# Design review: a nanobody against a Bacillaceae peptidase dimerization domain-containing protein

The target was a peptidase dimerization domain-containing protein from Bacillaceae, possibly a single domain of it: MQATFKFKGRSSHAAASPHLGRSALDAVELMNIVVNYMREHMIDEARVHYAITNSGGFSPNVVQAEAEVMYLIRAPKPSQVKELVERVVKIAKGAALMTET

The starting binder was a 124-residue nanobody (VHH): QVKLEESGGGSVQTGGSLRLTCAASGRSFSLYTVGWFRQAPGKEREFVSGIDWLGEPAGYADSVKGRFTISRDNAKNTVDLQMNSLKPEDTAIYYCAADRSVTVSPSPSYWDYWGQGTQVTVSS

Folding the sequences together gives this model.
Amino acid sequence: MQATFKFKGRSSHAAASPHLGRSALDAVELMNIVVNYMREHMIDEARVHYAITNSGGFSPNVVQAEAEVMYLIRAPKPSQVKELVERVVKIAKGAALMTET
Amino acid sequence: QVKLEESGGGSVQTGGSLRLTCAASGRSFSLYTVGWFRQAPGKEREFVSGIDWLGEPAGYADSVKGRFTISRDNAKNTVDLQMNSLKPEDTAIYYCAADRSVTVSPSPSYWDYWGQGTQVTVSS
């Protein structure tokens, strides 16, 4: 199963107005880290991979207002895939909460 | 791309009930946050309710709390809005919206995909 996760933050100038920004890229990075920890808690036959499809822009001095990661989630049974998707969605919601995105 | 179609609108008396359905085509709804918005004549489009990917309601406008219930059925690829105890001020065009974000936003500009709307009219 392929699932695309989009985060929306709040852009600002990183040096001039750092307190006003909420980075969507931070949410993607936190999500990916926690999913990597989840891999030790999956069945041996499960596969979870991702690619960052939108890192939020090319300007390091601008807080990223949008970012996107595409996940590929595989397991032998459809019920196992559904369970893994639910776990990954919970991780994404946690990342959004922590980063206020 | 996901395509959205609303149904279940119509006319009802005050105190009545209607059930709106948002059906998706082109892609499965299971990987989208879904929201209902409404727009009364001469007013801005306003948030009514939203539901996350896991089927948990993630917000209701204060004006509809306790009267409206959002739910989703991923097997049927639908999201429903059960509207009870309807009032004349609920009269509006109701729109379904979808987005890939895991968070529900009350801002219309947050949402990438929209249906064409369905009319709800509540008479005295």
């Amino acid at each position: 199963m392929q699932a695309t996760f989009k985060f929306k933050g709040r852009s600002s100038h990183a040096a001039a107005s750092p307190h006003l920004g909420r980075s969507a890229l931070d949410a993607v990075e936190l999500m990916n880290i926690v999913v990597n920890y989840m891999r030790e808690h999956m069945i041996d036959e499960a596969r979870v991979h991702y690619a960052i499809t939108n890192s939020g822009g090319f300007s390091p001095n601008v807080v990223q207002a949008e970012a996107e990661v595409m996940y590929l989630i595989r397991a032998p049974k459809p019920s196992q895939v559904k369970e893994l998707v639910e776990r990954v969605v919970k991780i994404a919601k946690g990342a959004a909460l922590m980063t206020e995105t | 791309q996901v395509k959205l179609e609303e149904s279940g609108g119509g006319s009802v008396q005050t105190g009545g009930s209607l059930r709106l359905t948002c059906a998706a085509s082109g892609r499965s709804f299971s990987l989208y946050t879904v929201g209902w918005f409404r727009q009364a004549p001469g007013k801005e489009r306003e948030f009514v309710s939203g539901i996350d990917w896991l089927g948990e309601p993630a917000g209701y406008a204060d004006s509809v709390k306790g009267r409206f219930t959002i739910s989703r059925d991923n097997a049927k690829n639908t999201v429903d809005l059960q509207m009870n105890s309807l009032k004349p001020e609920d009269t509006a065009i109701y729109y379904c919206a979808a987005d890939r974000s895991v968070t529900v936003s009350p801002s219309p500009s947050y949402w990438d995909y929209w249906g064409q709307g369905t009319q709800v009219t509540v008479s005295s």

The site combined a target strand, Met1 to Lys8, with a helix face running from Val85 to Ala96, and nearby loop residues. The nanobody's CDR3 loop lay mainly against the strand, CDR2 mainly against the helix, and CDR1 near the target's N-terminus. Numbering is sequential along each chain and follows no antibody scheme. All structures and binding outcomes here were computed, and none was measured.

## Step 1: Trp53→Met + Arg100→His

Trp53 in CDR2 rested on target Phe5 and Val89, and Arg100 in CDR3 on target Thr4. The variant was predicted to associate far more readily than the starting design and became the current lead. Met53 kept both hydrophobic contacts, while His100 added packing and a backbone-to-backbone hydrogen bond with target Lys6. Removing a positive charge beside a lysine-rich strand may have let CDR3 settle closer, though neither replacement was tested alone.

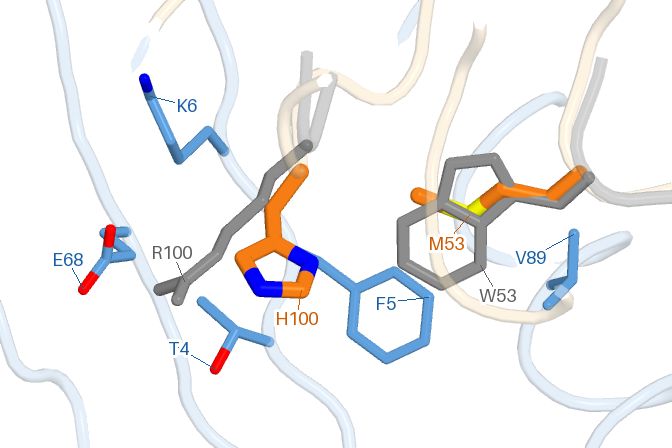
Arg100→His + Trp53→Met near target Thr4, Phe5, Lys6 and Val89, with old side chains in gray, new ones in orange and target residues in blue. These views use one predicted model apiece and draw its polar contacts as dashes; the text counts only contacts that most of the models share.

## Step 2: Met53→Pro + His100→Trp + Ser101→Ala

Met53 and His100 held the contacts just described, while Ser101 only grazed target Lys6 and Lys8. The change seemed to hurt predicted binding badly, and the lead stood. No reliable bound arrangement emerged, leaving no contacts to interpret. Proline could have distorted CDR2, or tryptophan could have crowded the strand.

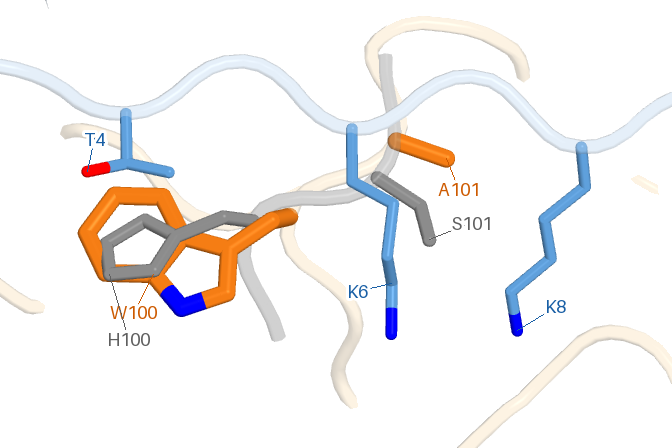
His100→Trp + Ser101→Ala with target Thr4, Lys6 and Lys8.

## Step 3: Asp52→Glu + Tyr110→Phe

Asp52 in CDR2 formed a salt bridge with target Lys93. Tyr110 in CDR3 lay against target Lys8 and hydrogen-bonded to it through the backbone. Our calculations indicated that the pair was roughly neutral toward complex formation, so it was not kept. Both new residues preserved those interactions, suggesting that the tyrosine hydroxyl was dispensable. Binder Met53 and Glu56 gained backbone hydrogen bonds to target Lys93, perhaps offsetting lost packing on target Val89 and Lys90.

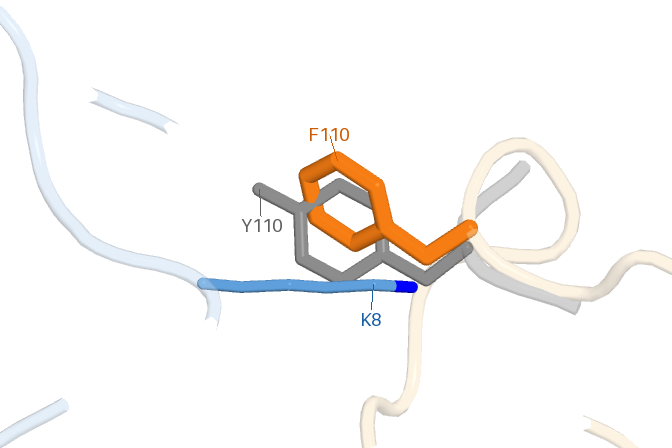
Tyr110→Phe beside target Lys8.

## Step 4: His100→Asn + Tyr110→Val

His100 touched target Thr4 and Lys6, and Tyr110 touched target Lys8. Given these replacements, the model expected diminished binding, and the lead was unchanged. Asn100 retained histidine's contacts, while Val110 still met target Lys8 but without the hydrogen bond. Trading two rings for smaller side chains may have covered the strand less well.

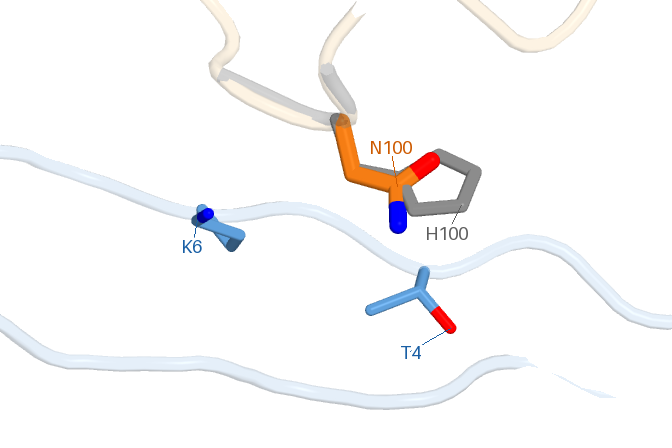
His100→Asn next to target Thr4 and Lys6.

## Step 5: Ser101→Glu + Thr103→Ser + Tyr110→Met

In CDR3, Ser101 brushed the strand lysines, Thr103 brushed target Ala96 and Thr101, and Tyr110 sat on target Lys8. This variant was predicted to associate less readily than the current lead and was dropped. Glu101 reached target Lys8 without forming a salt bridge, and Ser103 hydrogen-bonded to the backbone of target Thr101. Met110 kept the packing but lost tyrosine's hydrogen bond. A glutamate lying against the interface without a charge partner could have been costly.

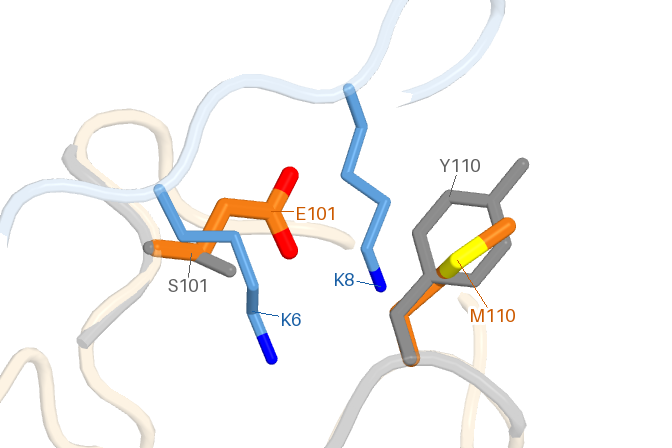
Ser101→Glu + Tyr110→Met near target Lys6 and Lys8.

## Step 6: Ser101→Trp + Tyr110→Gly

Ser101 contributed little contact, whereas Tyr110 both packed and hydrogen-bonded with target Lys8. The change seemed to do little to predicted binding and was not adopted. Gly110 had no lasting contact, but Trp101 spread across target Lys6, Phe7, Lys8 and Glu66. The large ring plausibly made up for the missing tyrosine, as though the two positions could share the job of covering the strand.

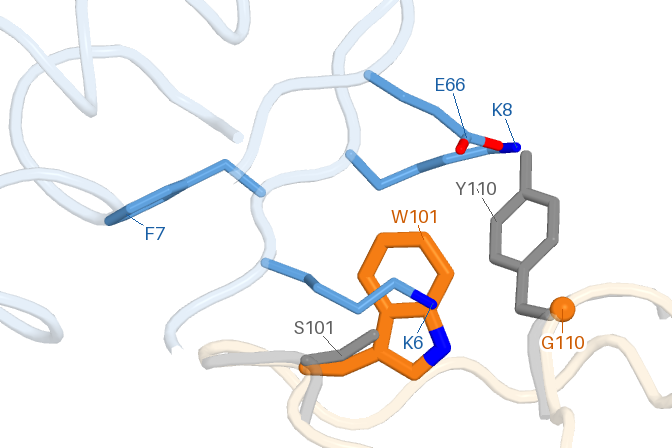
Ser101→Trp + Tyr110→Gly with target Lys6, Phe7, Lys8 and Glu66.

## Step 7: Leu31→Phe + Asp99→Asn + Ser101→Glu

Leu31 in CDR1 sat on target Met1 and Ala3, while Asp99 and Ser101 in CDR3 lightly touched target Lys6 and Lys8. Our calculations indicated that the combination strongly disfavored complex formation, and it was discarded. Phe31 exchanged target Ala3 for Val85, Asn99 disengaged, and binder Tyr110 lost its hydrogen bond. Glu101 did form a salt bridge with target Lys8, which apparently could not compensate for a shifted CDR1 or the loss of Asp99's charge.

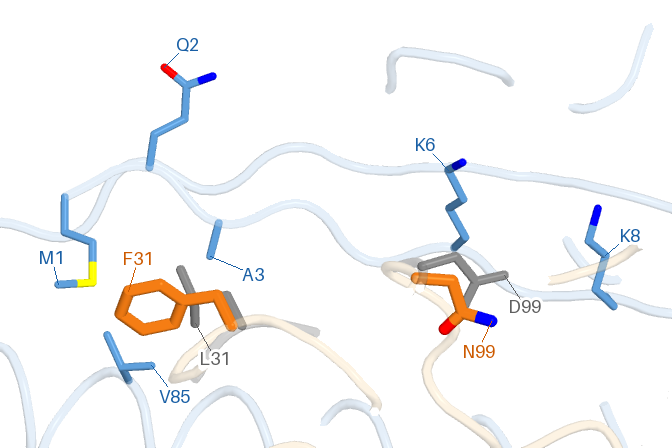
Leu31→Phe + Asp99→Asn with target Met1, Ala3, Lys6, Lys8 and Val85.

## Step 8: Leu54→Met + Ser101→Ala + Thr103→Ile

Leu54 in CDR2 lay across target Glu86, Val89 and Lys90. Ser101 and Thr103 made only glancing contacts. With these replacements, the model expected weaker binding, so the lead stayed. Met54 lost target Glu86, Ala101 remained marginal, and Ile103 packed against target Ala96. Leucine's branched shape may have suited the helix better, although losing the hydroxyl at 103 could also have mattered.

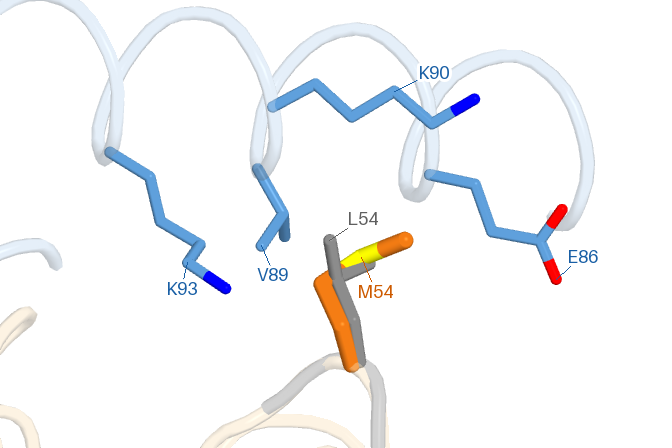
Leu54→Met against target Glu86, Val89, Lys90 and Lys93.

## Step 9: Ser30→Phe + Glu56→Asp + Ser101→Ile

Ser30 in CDR1 had no persistent contact, Glu56 in CDR2 skimmed target Lys93, and Ser101 skimmed the strand lysines. The variant was predicted to associate more readily and became the current lead. Phe30 met target Met1 and Val85, Asp56 formed a salt bridge with target Lys93, and Ile101 packed on target Lys6 and Lys8, whose long stems offer nonpolar surface. Binder Thr103 gained a hydrogen bond to the backbone of target Thr101, while Tyr110 lost its own to target Lys8. All three underused positions had become engaged, so none could take sole credit.

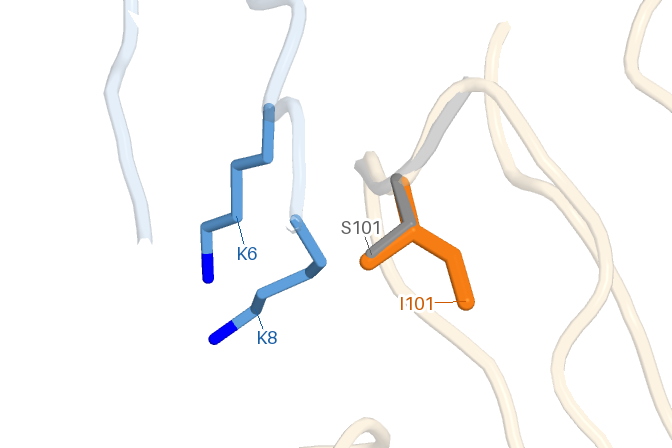
Ser101→Ile beside target Lys6 and Lys8.

## Step 10: Thr103→Ser

Thr103 now hydrogen-bonded to the backbone of target Thr101. Replacing it seemed to make no real difference to predicted binding, and threonine stayed. Ser103 made the same bond, suggesting that the hydroxyl did the work and the methyl group added little.

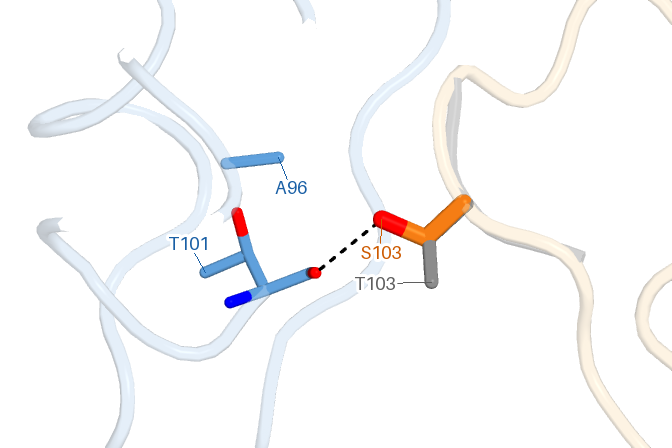
Thr103→Ser near target Ala96 and Thr101.

## Step 11: His100→Phe

His100 packed on target Thr4 and Lys6 and paired with the Lys6 backbone. Our calculations indicated that phenylalanine was about neutral toward complex formation, and histidine was retained. Phe100 reproduced all these contacts, with small shifts elsewhere. The position apparently accepted a single ring without needing histidine's nitrogens.

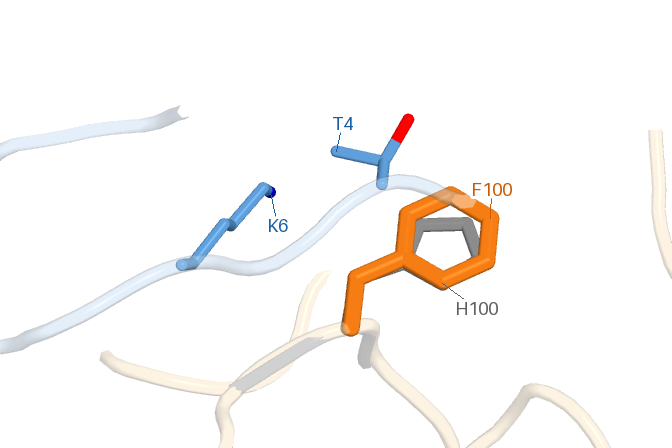
His100→Phe next to target Thr4 and Lys6.

## Step 12: Leu54→Lys + Asp99→Ser

In the current lead, Leu54 covered target Glu86, Val89, Lys90 and Lys93, and Asp99 formed a salt bridge with target Lys6. Given this pair, the model expected sharply diminished binding, and it was set aside. Lys54 touched only target Lys90 and Lys93, placing positive charge beside positive charge, and Ser99 hardly reached target Lys6. Both the lost hydrophobic packing and the poorer charge match were plausible causes.

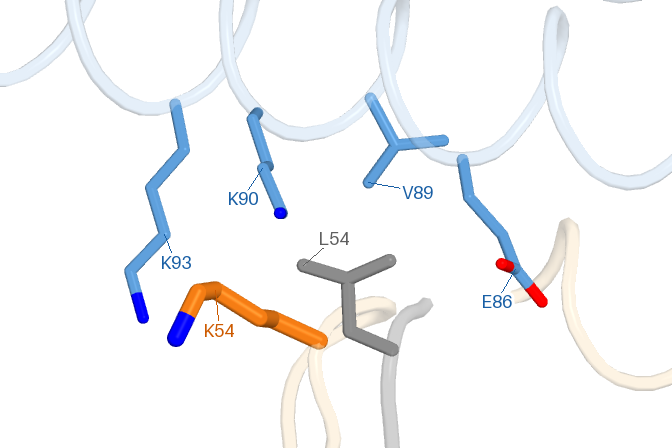
Leu54→Lys with target Glu86, Val89, Lys90 and Lys93.

## Step 13: Phe30→Leu + Thr103→Asp + Tyr110→Lys

Phe30 rested on target Met1 and Val85, Thr103 bonded to target Thr101, and Tyr110 lay on target Lys8. The variant was predicted to associate far less readily than the current lead and was not kept. Asp103 switched to a salt bridge with target Lys93, and Lys110 packed and made a backbone hydrogen bond with target Lys8. However, Leu30 scarcely reached target Met1, CDR2 lost several helix contacts, and binder Asp112, though newly paired with target Lys8, approached the like-charged target Glu66. Lost packing and repulsion probably outweighed the new polar bonds.

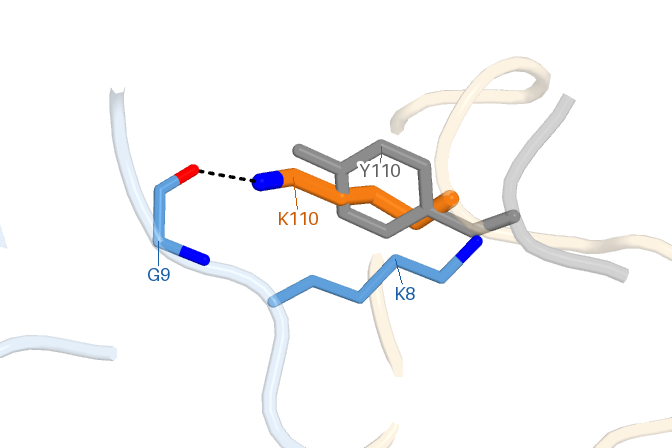
Tyr110→Lys near target Lys8 and Gly9.

## Step 14: His100→Trp + Ile101→Glu

His100 and Ile101 together covered target Thr4, Lys6 and Lys8. The change seemed to hurt predicted binding severely, leaving the lead in place. As in step 2, which also included Trp100, the complex could not be modelled with confidence. That recurrence suggested a size limit at 100, but Glu101 had also appeared only in poorer variants.

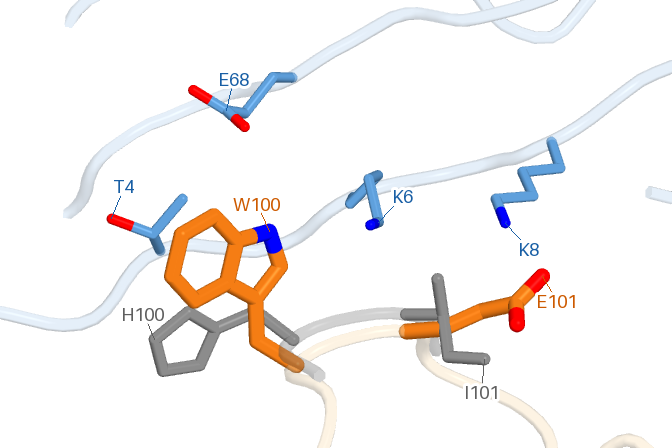
His100→Trp + Ile101→Glu with target Thr4, Lys6, Lys8 and Glu68.

## Step 15: Asp99→Gln + Asp112→Ala

Both CDR3 aspartates formed salt bridges with target Lys6. Our calculations indicated that replacing them disfavored complex formation, so both stayed. Gln99 made only faint contact with that lysine, and Ala112 had no stable contact. Losing the charge pairing was the likely cause, though each aspartate's share was unresolved.

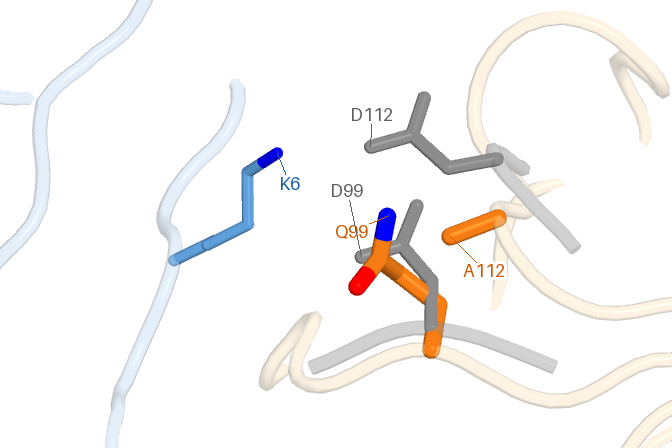
Asp99→Gln + Asp112→Ala around target Lys6.

## Step 16: Asp52→Ala

Asp52 formed a salt bridge with target Lys93, as did binder Asp56. Given alanine here, the model expected improved binding, and the variant became the current lead. Ala52 was almost out of contact, while binder Met53 and Asp56 gained backbone hydrogen bonds to target Lys93. Phe30 and Leu54 gave up some helix packing. Similar bonds had appeared in step 3 without a net gain, so they were not a full explanation. Removing a carboxylate may also have spared the cost of stripping water from it.

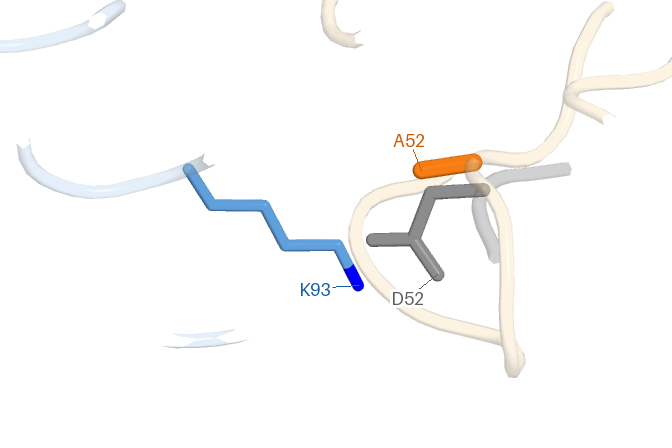
Asp52→Ala beside target Lys93.

## Step 17: Leu31→Tyr

Leu31 sat against target Ala3. The tyrosine variant was predicted to associate far less readily, and leucine was retained. Tyr31 lay instead on target Met1 and Val85, and binder Phe30 lost its contact with Met1. Phe31 had shifted the same way in step 7, suggesting that an aromatic ring did not fit the space over target Ala3.

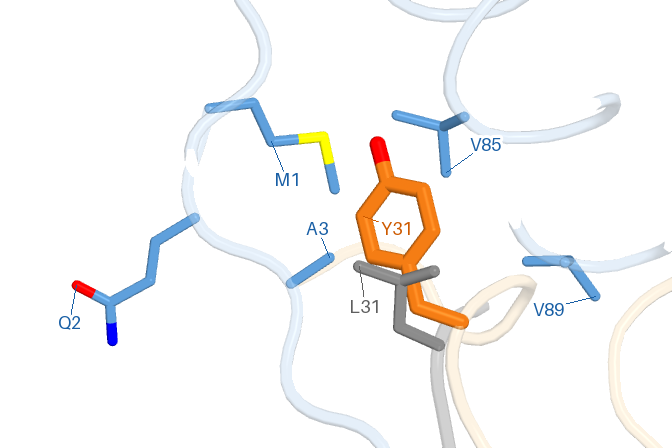
Leu31→Tyr with target Met1, Gln2, Ala3, Val85 and Val89.

## The final design

The best design overall came from step 16: QVKLEESGGGSVQTGGSLRLTCAASGRSFFLYTVGWFRQAPGKEREFVSGIAMLGDPAGYADSVKGRFTISRDNAKNTVDLQMNSLKPEDTAIYYCAADHIVTVSPSPSYWDYWGQGTQVTVSS

It carried Ser30→Phe + Asp52→Ala + Trp53→Met + Glu56→Asp + Arg100→His + Ser101→Ile. Its interface was modelled with confidence, and it was predicted to bind far better than the starting nanobody.

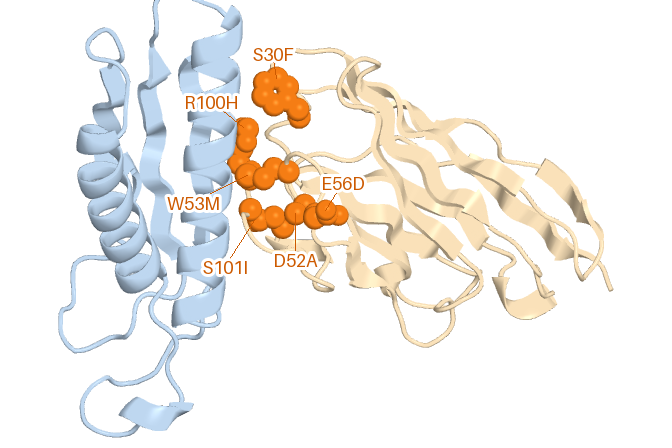
The whole final complex, with the target in pale blue, the binder in pale orange and side chains that differ from the start as orange spheres.

## What this target wants from a binder

Along the strand, the predictions favored a CDR3 that paired with the backbone of target Lys6 through binder positions 100 and 102. A single ring, histidine or phenylalanine, suited 100. Val102, never varied, packed on target Phe5, Phe7, Ala92 and Lys93. Target Lys8 was best served by nonpolar or aromatic cover, here Ile101 and Tyr110, and target Lys6 by the negative charges of Asp99 and Asp112. A small hydroxyl side chain at 103 reached the backbone of target Thr101.

Toward the helix and N-terminus, the predictions favored hydrophobic side chains: Met53 on target Phe5 and Val89, Leu54 on target Glu86 and Val89, Leu31 on target Ala3, and Phe30 on target Met1. Alanine was preferred to aspartate at 52, with target Lys93 held by backbone hydrogen bonds from binder positions 53 and 56.

The clearest thing to avoid was an aromatic ring at 31. Tryptophan at 100, proline at 53, glutamate at 101, lysine at 54 or 110, and loss of Asp99 also accompanied weaker predicted binding, though only in combination with other replacements. Despite the site's many lysines, extra salt bridges did not reliably improve the predictions, which favored designs that preserved close packing and backbone pairing.